# Substitutions in a minibinder against a Pseudomonas PapB/FocB regulator

The target is a PapB/FocB family fimbrial expression transcriptional regulator from Pseudomonas.

Target sequence: MPQPTSTEAVYLVAGKVSASHYDRLVEKHTDIRSKTAINAMREHLVNGVSQAEACRMHGARPSTVCISLKILQKASGEILELMKEPFYQQAVAGELTEQVSA

Starting binder sequence: SELEKAIKKVAEEVKDSPKKLKKLEEAKEKIEKAPASKLANIMAEIENNMPEVSDKVMGELGAVILKKVEKLLNENS

Predicted starting complex, target first:
Amino acid sequence: MPQPTSTEAVYLVAGKVSASHYDRLVEKHTDIRSKTAINAMREHLVNGVSQAEACRMHGARPSTVCISLKILQKASGEILELMKEPFYQQAVAGELTEQVSA
Amino acid sequence: SELEKAIKKVAEEVKDSPKKLKKLEEAKEKIEKAPASKLANIMAEIENNMPEVSDKVMGELGAVILKKVEKLLNENS
């Protein structure tokens, strides 16, 4: 099992991802094309259904879903890391008037 | 290699199908060269094309591919 982390890492949490958020991640930030895996991951992340049950519901194999979730989590983590850059922090806060020219 | 061992076990379970053996060799070559982003699709194709392969053997292949994905994501992120 994974070691405990003391980090502030934020993972996509089962049942806590909106459908539009999930669909955007899959479509724009991965090359995942397996419909059964996409549907099973959606059931898991959006509706909170266990991975095993989601696989049964959608005819997906657990290994494909596990691999796909890892790829999706990495894509989400990369977006999160990018948002930590001062440029994006300042843009969200409305503080970027003079830095745009630099 | 772990991949070759796992692929050989899958091959034993589809050895009566020259078509599936060819697809399996093609998939092995793709796995060896593919970026992490493509490995989920390659695994799905193997699973869909070879439903007769036992869950144990397919799971062993999936575990090897997952380890490769993890390694590649750490190197390329």

All structures and effects on binding described here are computed predictions rather than measurements.

## Step 1: Isoleucine in place of Asn41

Problem: Asn41, in the binder's third helix, hydrogen-bonds to the backbone of target loop residues Asp31 and Arg33 and rests against Arg33. How does isoleucine fare?

Solution: Predicted affinity decreases sharply, and the starting binder remains the working design. No reliable binding pose emerges, probably because isoleucine cannot supply those hydrogen bonds.

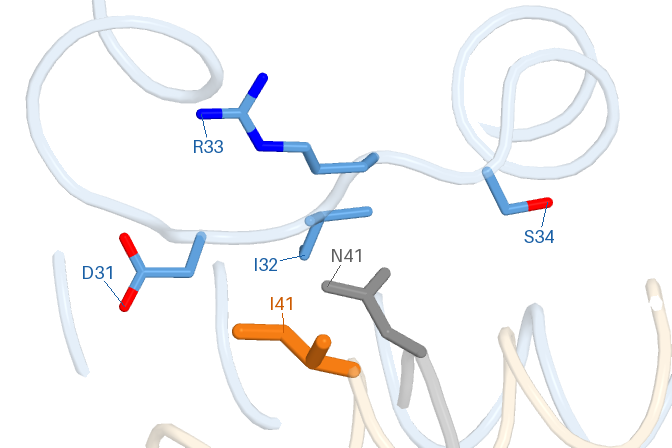
Isoleucine (orange) in place of binder Asn41 (gray), with target residues Asp31 to Ser34 (blue). Each close-up shows one of several predicted models, with close polar atoms joined by dashes; the text follows the consensus of the predictions, so the two can differ.

## Step 2: Serine in place of Asp55, aspartate in place of Glu70

Problem: In the binder's fourth helix, Asp55 forms a salt bridge with target Arg61, while Glu70 lies against and pairs with target Lys70. What follows from substituting both?

Solution: The variant is a poorer predicted binder and is dropped. Ser55 has no stable contact, whereas Asp70 keeps its predecessor's interactions. Either the lost charge or the shorter side chain at 70 could be responsible.

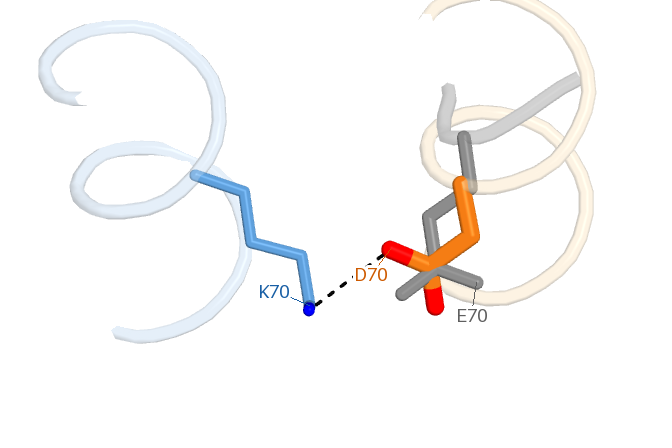
Aspartate in place of binder Glu70, with target Lys70.

## Step 3: Phenylalanine in place of Leu73

Problem: Leu73, late in the binder's fourth helix, sits against target Lys70 and Lys74. What does an aromatic ring do here?

Solution: Predicted affinity increases greatly, making this the working design. Phe73 also reaches target Ile71, and binder Val69 now meets target Lys70. The ring probably fits this stretch of target helix better than leucine does.

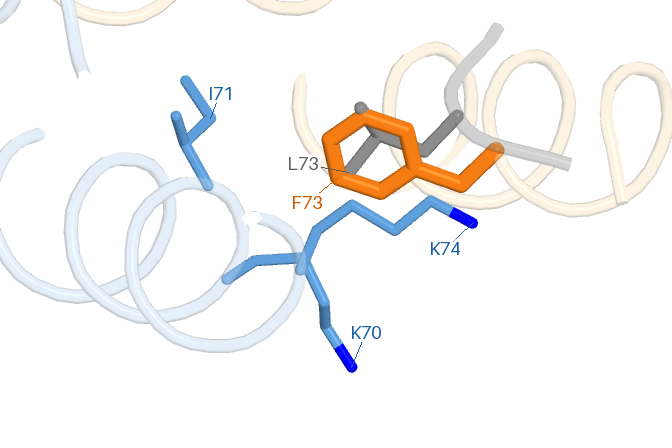
Phenylalanine in place of binder Leu73, with target Lys70, Ile71 and Lys74.

## Step 4: Glutamine in place of Asn41

Problem: Binder Asn41 bonds to the target backbone at Asp31 and Arg33. What happens with the same amide on a longer side chain?

Solution: The substitution is predicted to be severely damaging and is discarded. The binder has no dependable pose, suggesting that the amide must sit at just the right distance from the loop.

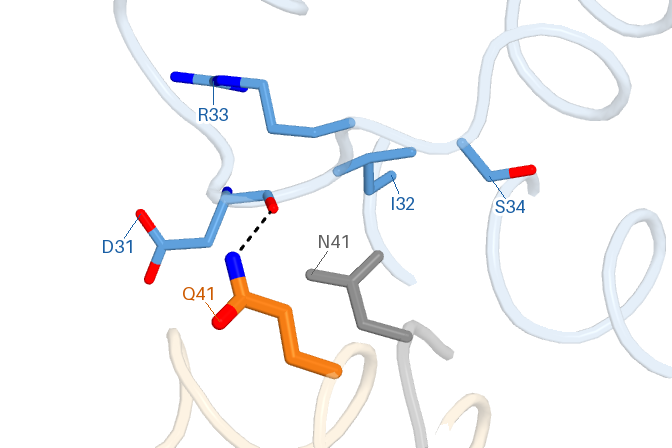
Glutamine in place of binder Asn41, with target Asp31 to Ser34.

## Step 5: Phenylalanine in place of Met43

Problem: Met43, in the binder's third helix, makes a hydrophobic contact with target Ile67. How does phenylalanine compare?

Solution: It gives a much poorer predicted binder, so Met43 stays. The complex cannot be modelled with confidence; a rigid ring may not fit where flexible methionine does.

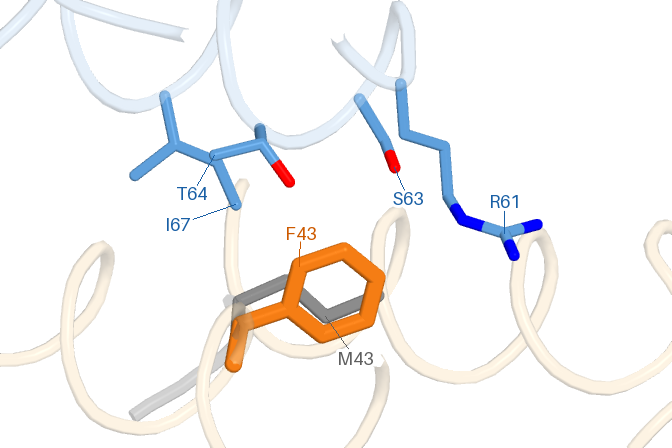
Phenylalanine in place of binder Met43, with target Arg61, Ser63, Thr64 and Ile67.

## Step 6: Arginine in place of Glu47

Problem: Glu47, in the binder's third helix, lies along target Arg61 and hydrogen-bonds to target Ser63 and Thr64. What does reversing its charge do?

Solution: Predicted affinity decreases steeply, and Glu47 is retained. No convincing pose remains. Arginine likely loses the carboxylate's hydrogen bonds and may also repel target Arg61.

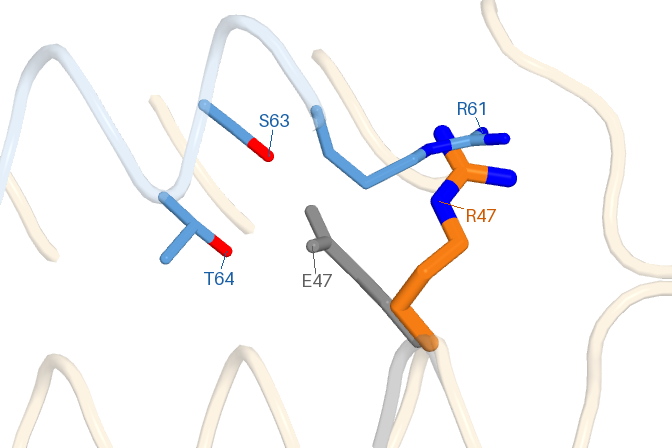
Arginine in place of binder Glu47, overlaid on the earlier pose, with target Arg61, Ser63 and Thr64.

## Step 7: Tryptophan in place of Ala40

Problem: Ala40, in the binder's third helix, nestles against target Ile67 and Ser68. What is the effect of a large side chain?

Solution: Tryptophan is predicted to be highly damaging and is rejected. The binder's placement becomes uncertain, probably because the target helix is too close to admit such bulk.

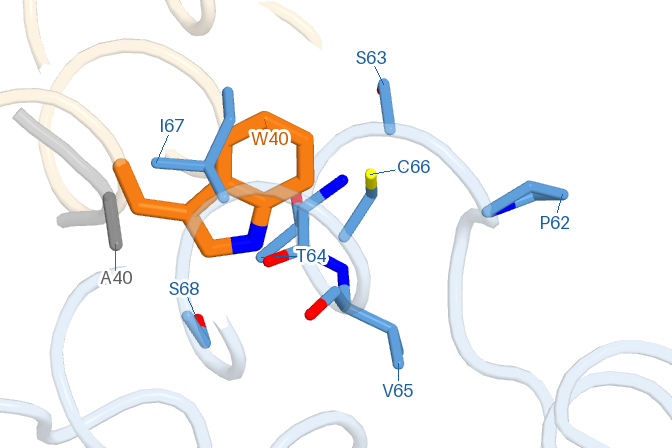
Tryptophan in place of binder Ala40, overlaid on the earlier pose, with target Pro62 to Ser68.

## Step 8: Tryptophan in place of Phe73

Problem: Binder Phe73 covers target Lys70, Ile71 and Lys74. How does a larger ring system perform?

Solution: The variant is a far poorer predicted binder, and Phe73 stays. Trp73 touches the same residues, but binder Val69 and Glu70 lose their packing against target Lys70. Meanwhile, target Arg61 gains contacts with binder Met58 and the backbone of binder Pro51 and Val53. The extra bulk may shift the binder unfavorably.

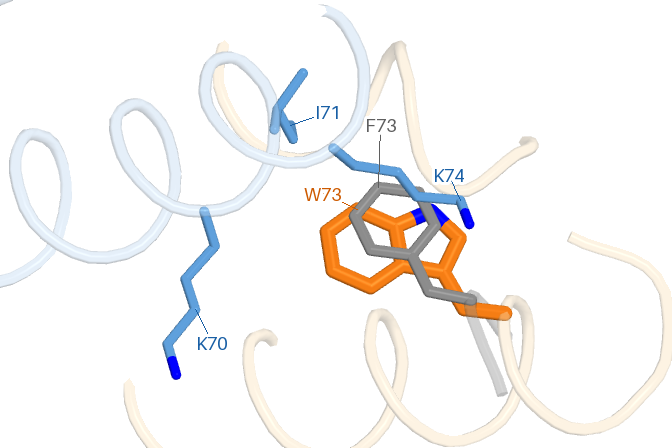
Tryptophan in place of binder Phe73, with target Lys70, Ile71 and Lys74.

## Step 9: Threonine in place of Gly62

Problem: Gly62, in the binder's fourth helix, only grazes target Ser63 and Ile67. What does adding a side chain do?

Solution: Predicted affinity decreases dramatically, so glycine is kept. No trustworthy pose is found. The absence of a side chain probably lets the helices approach closely.

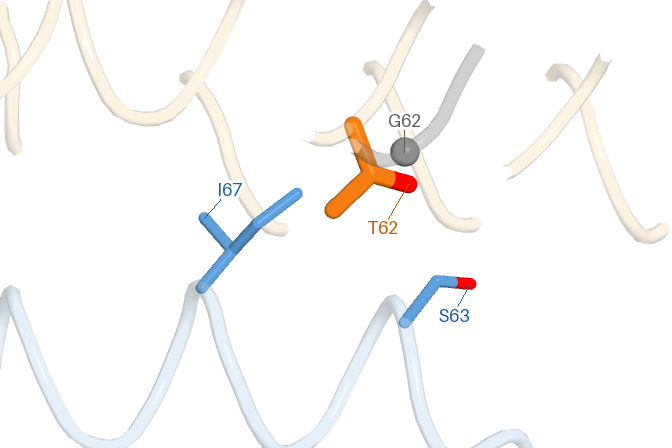
Threonine in place of binder Gly62, with target Ser63 and Ile67.

## Step 10: Tyrosine in place of Glu47

Problem: Binder Glu47 engages target Arg61, Ser63 and Thr64. How does a neutral ring bearing a hydroxyl compare?

Solution: This substitution is predicted to be very damaging and is set aside. The binder has no well-defined pose. Since tyrosine is uncharged, losing the carboxylate may matter even without repulsion, though bulk could contribute.

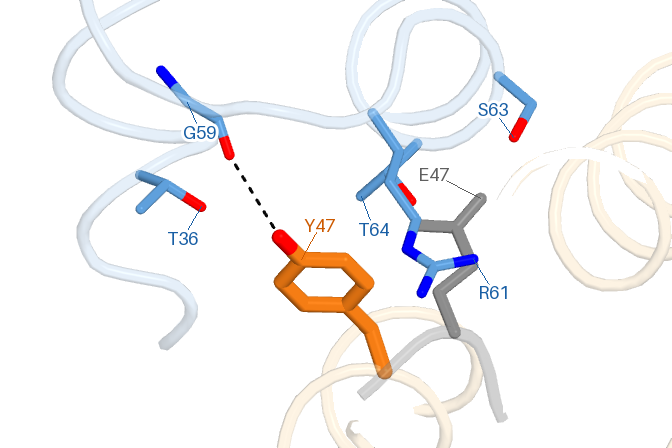
Tyrosine in place of binder Glu47, with target residues including Arg61, Ser63 and Thr64.

## Step 11: Asparagine in place of Ser37

Problem: Ser37, in the binder's third helix, brushes target Asp31 and Ile71. What does asparagine change?

Solution: It is predicted to be tolerated, with no clear gain, so Ser37 stays. Asn37 is similarly peripheral, which may explain the result. Backbone hydrogen bonds from binder Pro51 and Val53 to target Arg61 appear without evident benefit.

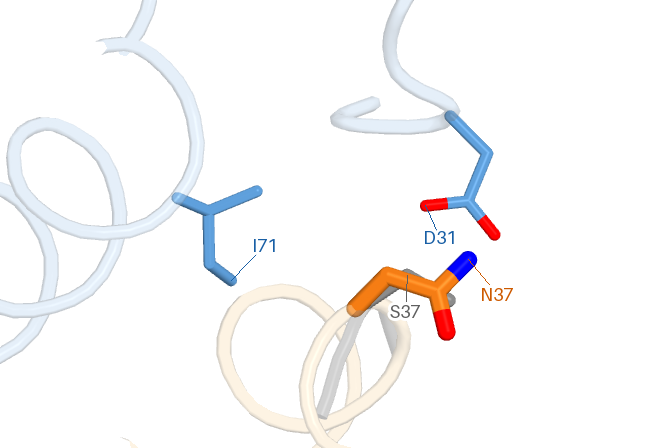
Asparagine in place of binder Ser37, with target Asp31 and Ile71.

## Step 12: Lysine in place of Glu47

Problem: Binder Glu47 hydrogen-bonds to target Ser63 and Thr64 beside Arg61. How does a slender, flexible cation fare?

Solution: Lysine makes a much poorer predicted binder and is not kept. A reliable pose is again missing. Together with arginine and tyrosine, this suggests that the site depends on glutamate's carboxylate.

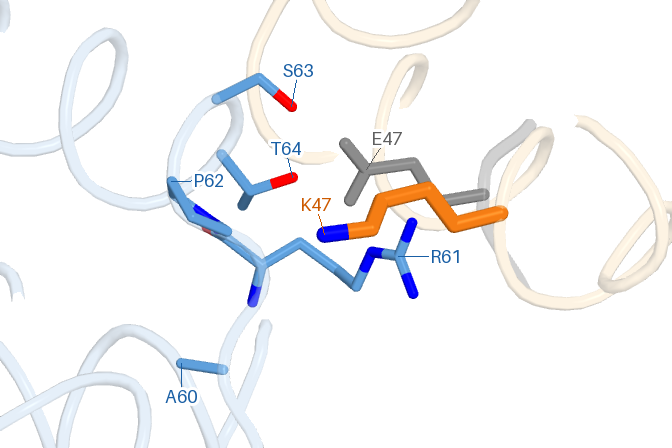
Lysine in place of binder Glu47, overlaid on the earlier pose, with target Ala60 to Thr64.

## Step 13: Glutamate in place of Lys38, aspartate in place of Asn49

Problem: In the binder's third helix, Lys38 touches and forms a salt bridge with target Asp31, while Asn49 has no lasting target contact. What happens when both become acidic?

Solution: Predicted affinity increases, and both substitutions enter the working design. Glu38 pairs with target Arg33, while Asp49 makes no consistent contact. The new salt bridge or the added negative charge near a basic surface may help, but neither substitution is tested alone.

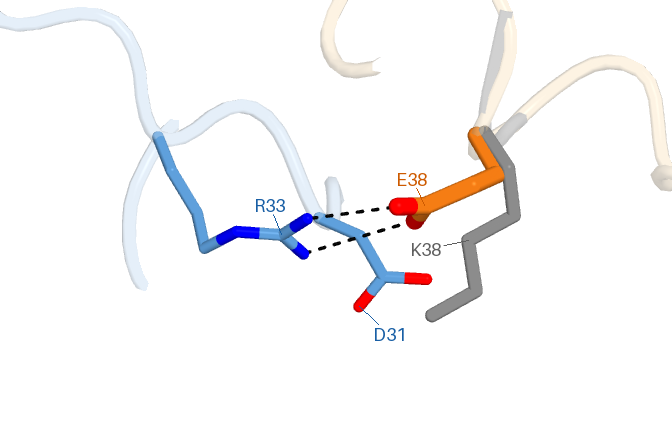
Glutamate in place of binder Lys38, with target Asp31 and Arg33.

## Step 14: Glutamate in place of Asp55

Problem: Binder Asp55, initially paired with target Arg61, has no stable target contact in the working design. What does a longer acid do?

Solution: Predicted affinity is essentially unchanged, and Asp55 stays. Glu55 also makes no lasting contact, so length seems to matter little here.

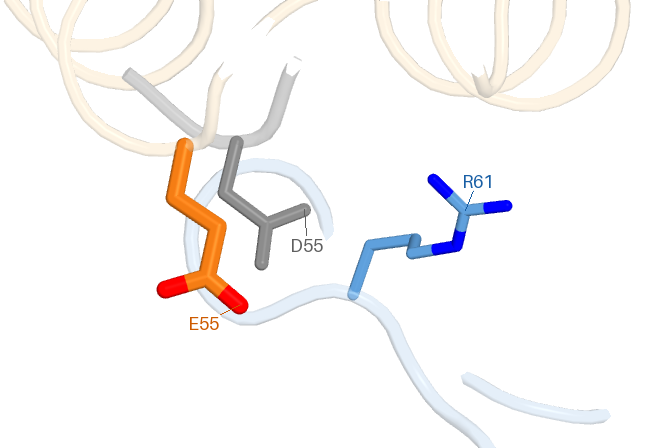
Glutamate in place of binder Asp55, with target Arg61.

## Step 15: Aspartate in place of Ala44

Problem: Ala44, in the binder's third helix, only just reaches target Ser34 and Thr64. How does aspartate fare between them?

Solution: The substitution is predicted to be advantageous and joins the working design. Asp44 fits against both residues and hydrogen-bonds to target Ser34. It probably fills a polar gap that alanine leaves open.

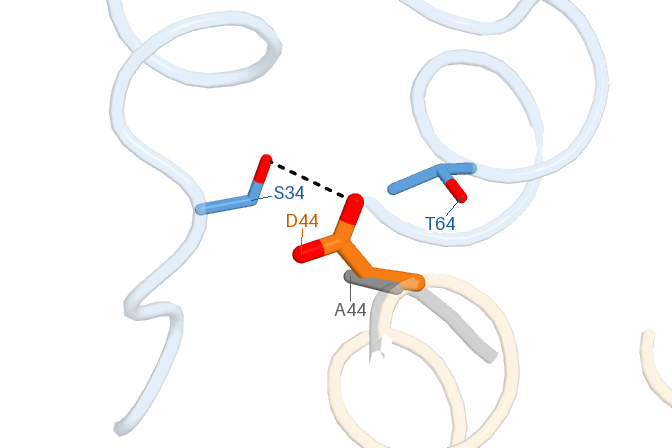
Aspartate in place of binder Ala44, with target Ser34 and Thr64.

## Step 16: Glutamine in place of Asn48

Problem: Asn48, in the binder's third helix, makes glancing contact with target Arg61. What does lengthening it do?

Solution: The variant is about as good a predicted binder, and Asn48 remains. Gln48 has no persistent target contact, suggesting that the original one contributes little.

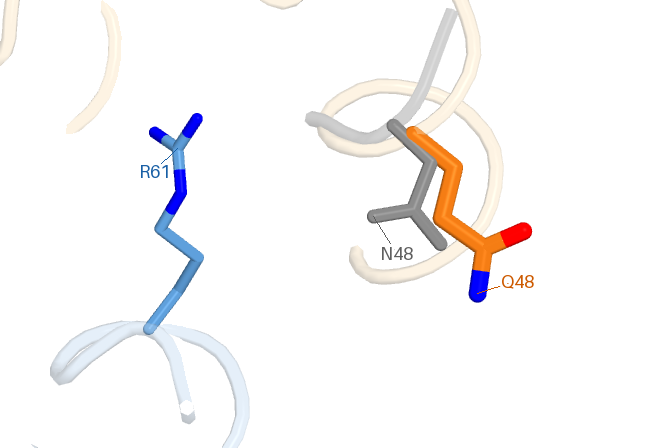
Glutamine in place of binder Asn48, with target Arg61.

## Step 17: Glutamate in place of Phe73

Problem: Binder Phe73 rests on target Lys70, Ile71 and Lys74. What follows from exchanging the ring for an acid?

Solution: Glutamate is predicted to be tolerated but no better, so Phe73 stays. Glu73 loses target Ile71, still lies against both lysines, and takes over the salt bridge to target Lys70 from binder Glu70. Charge pairing may compensate for the lost ring.

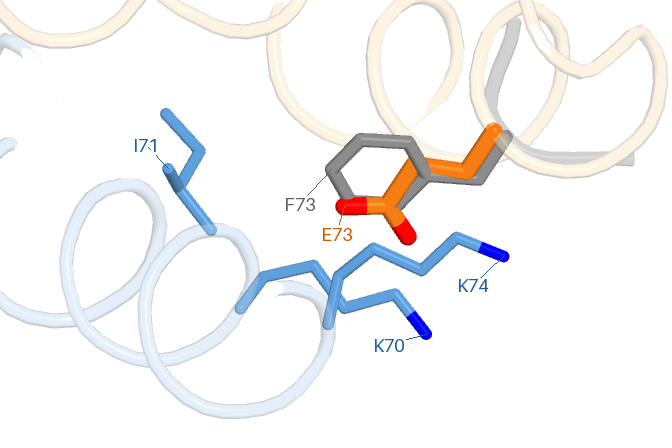
Glutamate in place of binder Phe73, with target Lys70, Ile71 and Lys74.

## The resulting design

The best design comes from step 15 and carries Glu38, Asp44, Asp49 and Phe73. It is a far better predicted binder than the start, with a confidently modelled interface.

Final binder sequence: SELEKAIKKVAEEVKDSPKKLKKLEEAKEKIEKAPASELANIMDEIENDMPEVSDKVMGELGAVILKKVEKLFNENS

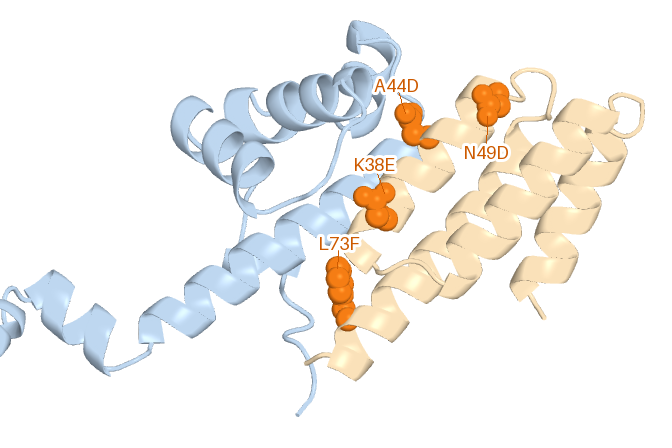
The final complex, with the target pale blue, the binder pale orange and side chains that differ from the start as orange spheres.

## What this target wants from a binder

Along the target's loops, the predictions favor precisely placed polar groups. Binder Asn41 bonds to the backbone of target Asp31 and Arg33, Asp44 to target Ser34, and Glu47 to target Thr64 beside Arg61. Binder Glu38 pairs with target Arg33 despite the nearby like charge of Asp31, although its predicted benefit is seen only together with binder Asp49.

Around target Ile67, the predictions favor a close hydrophobic fit, with binder Ala40 and Gly62 staying small and Met43, Ile65 and Leu66 providing packing. Further along, binder Glu70 pairs with target Lys70, and binder position 73 takes phenylalanine or, about equally well, glutamate. The peripheral binder positions 37, 48 and 55 accept the conservative substitutions tried.

The predictions argue against changing the binder's Asn41 or Glu47, adding bulk at 40 or 62, and placing phenylalanine at 43 or tryptophan at 73.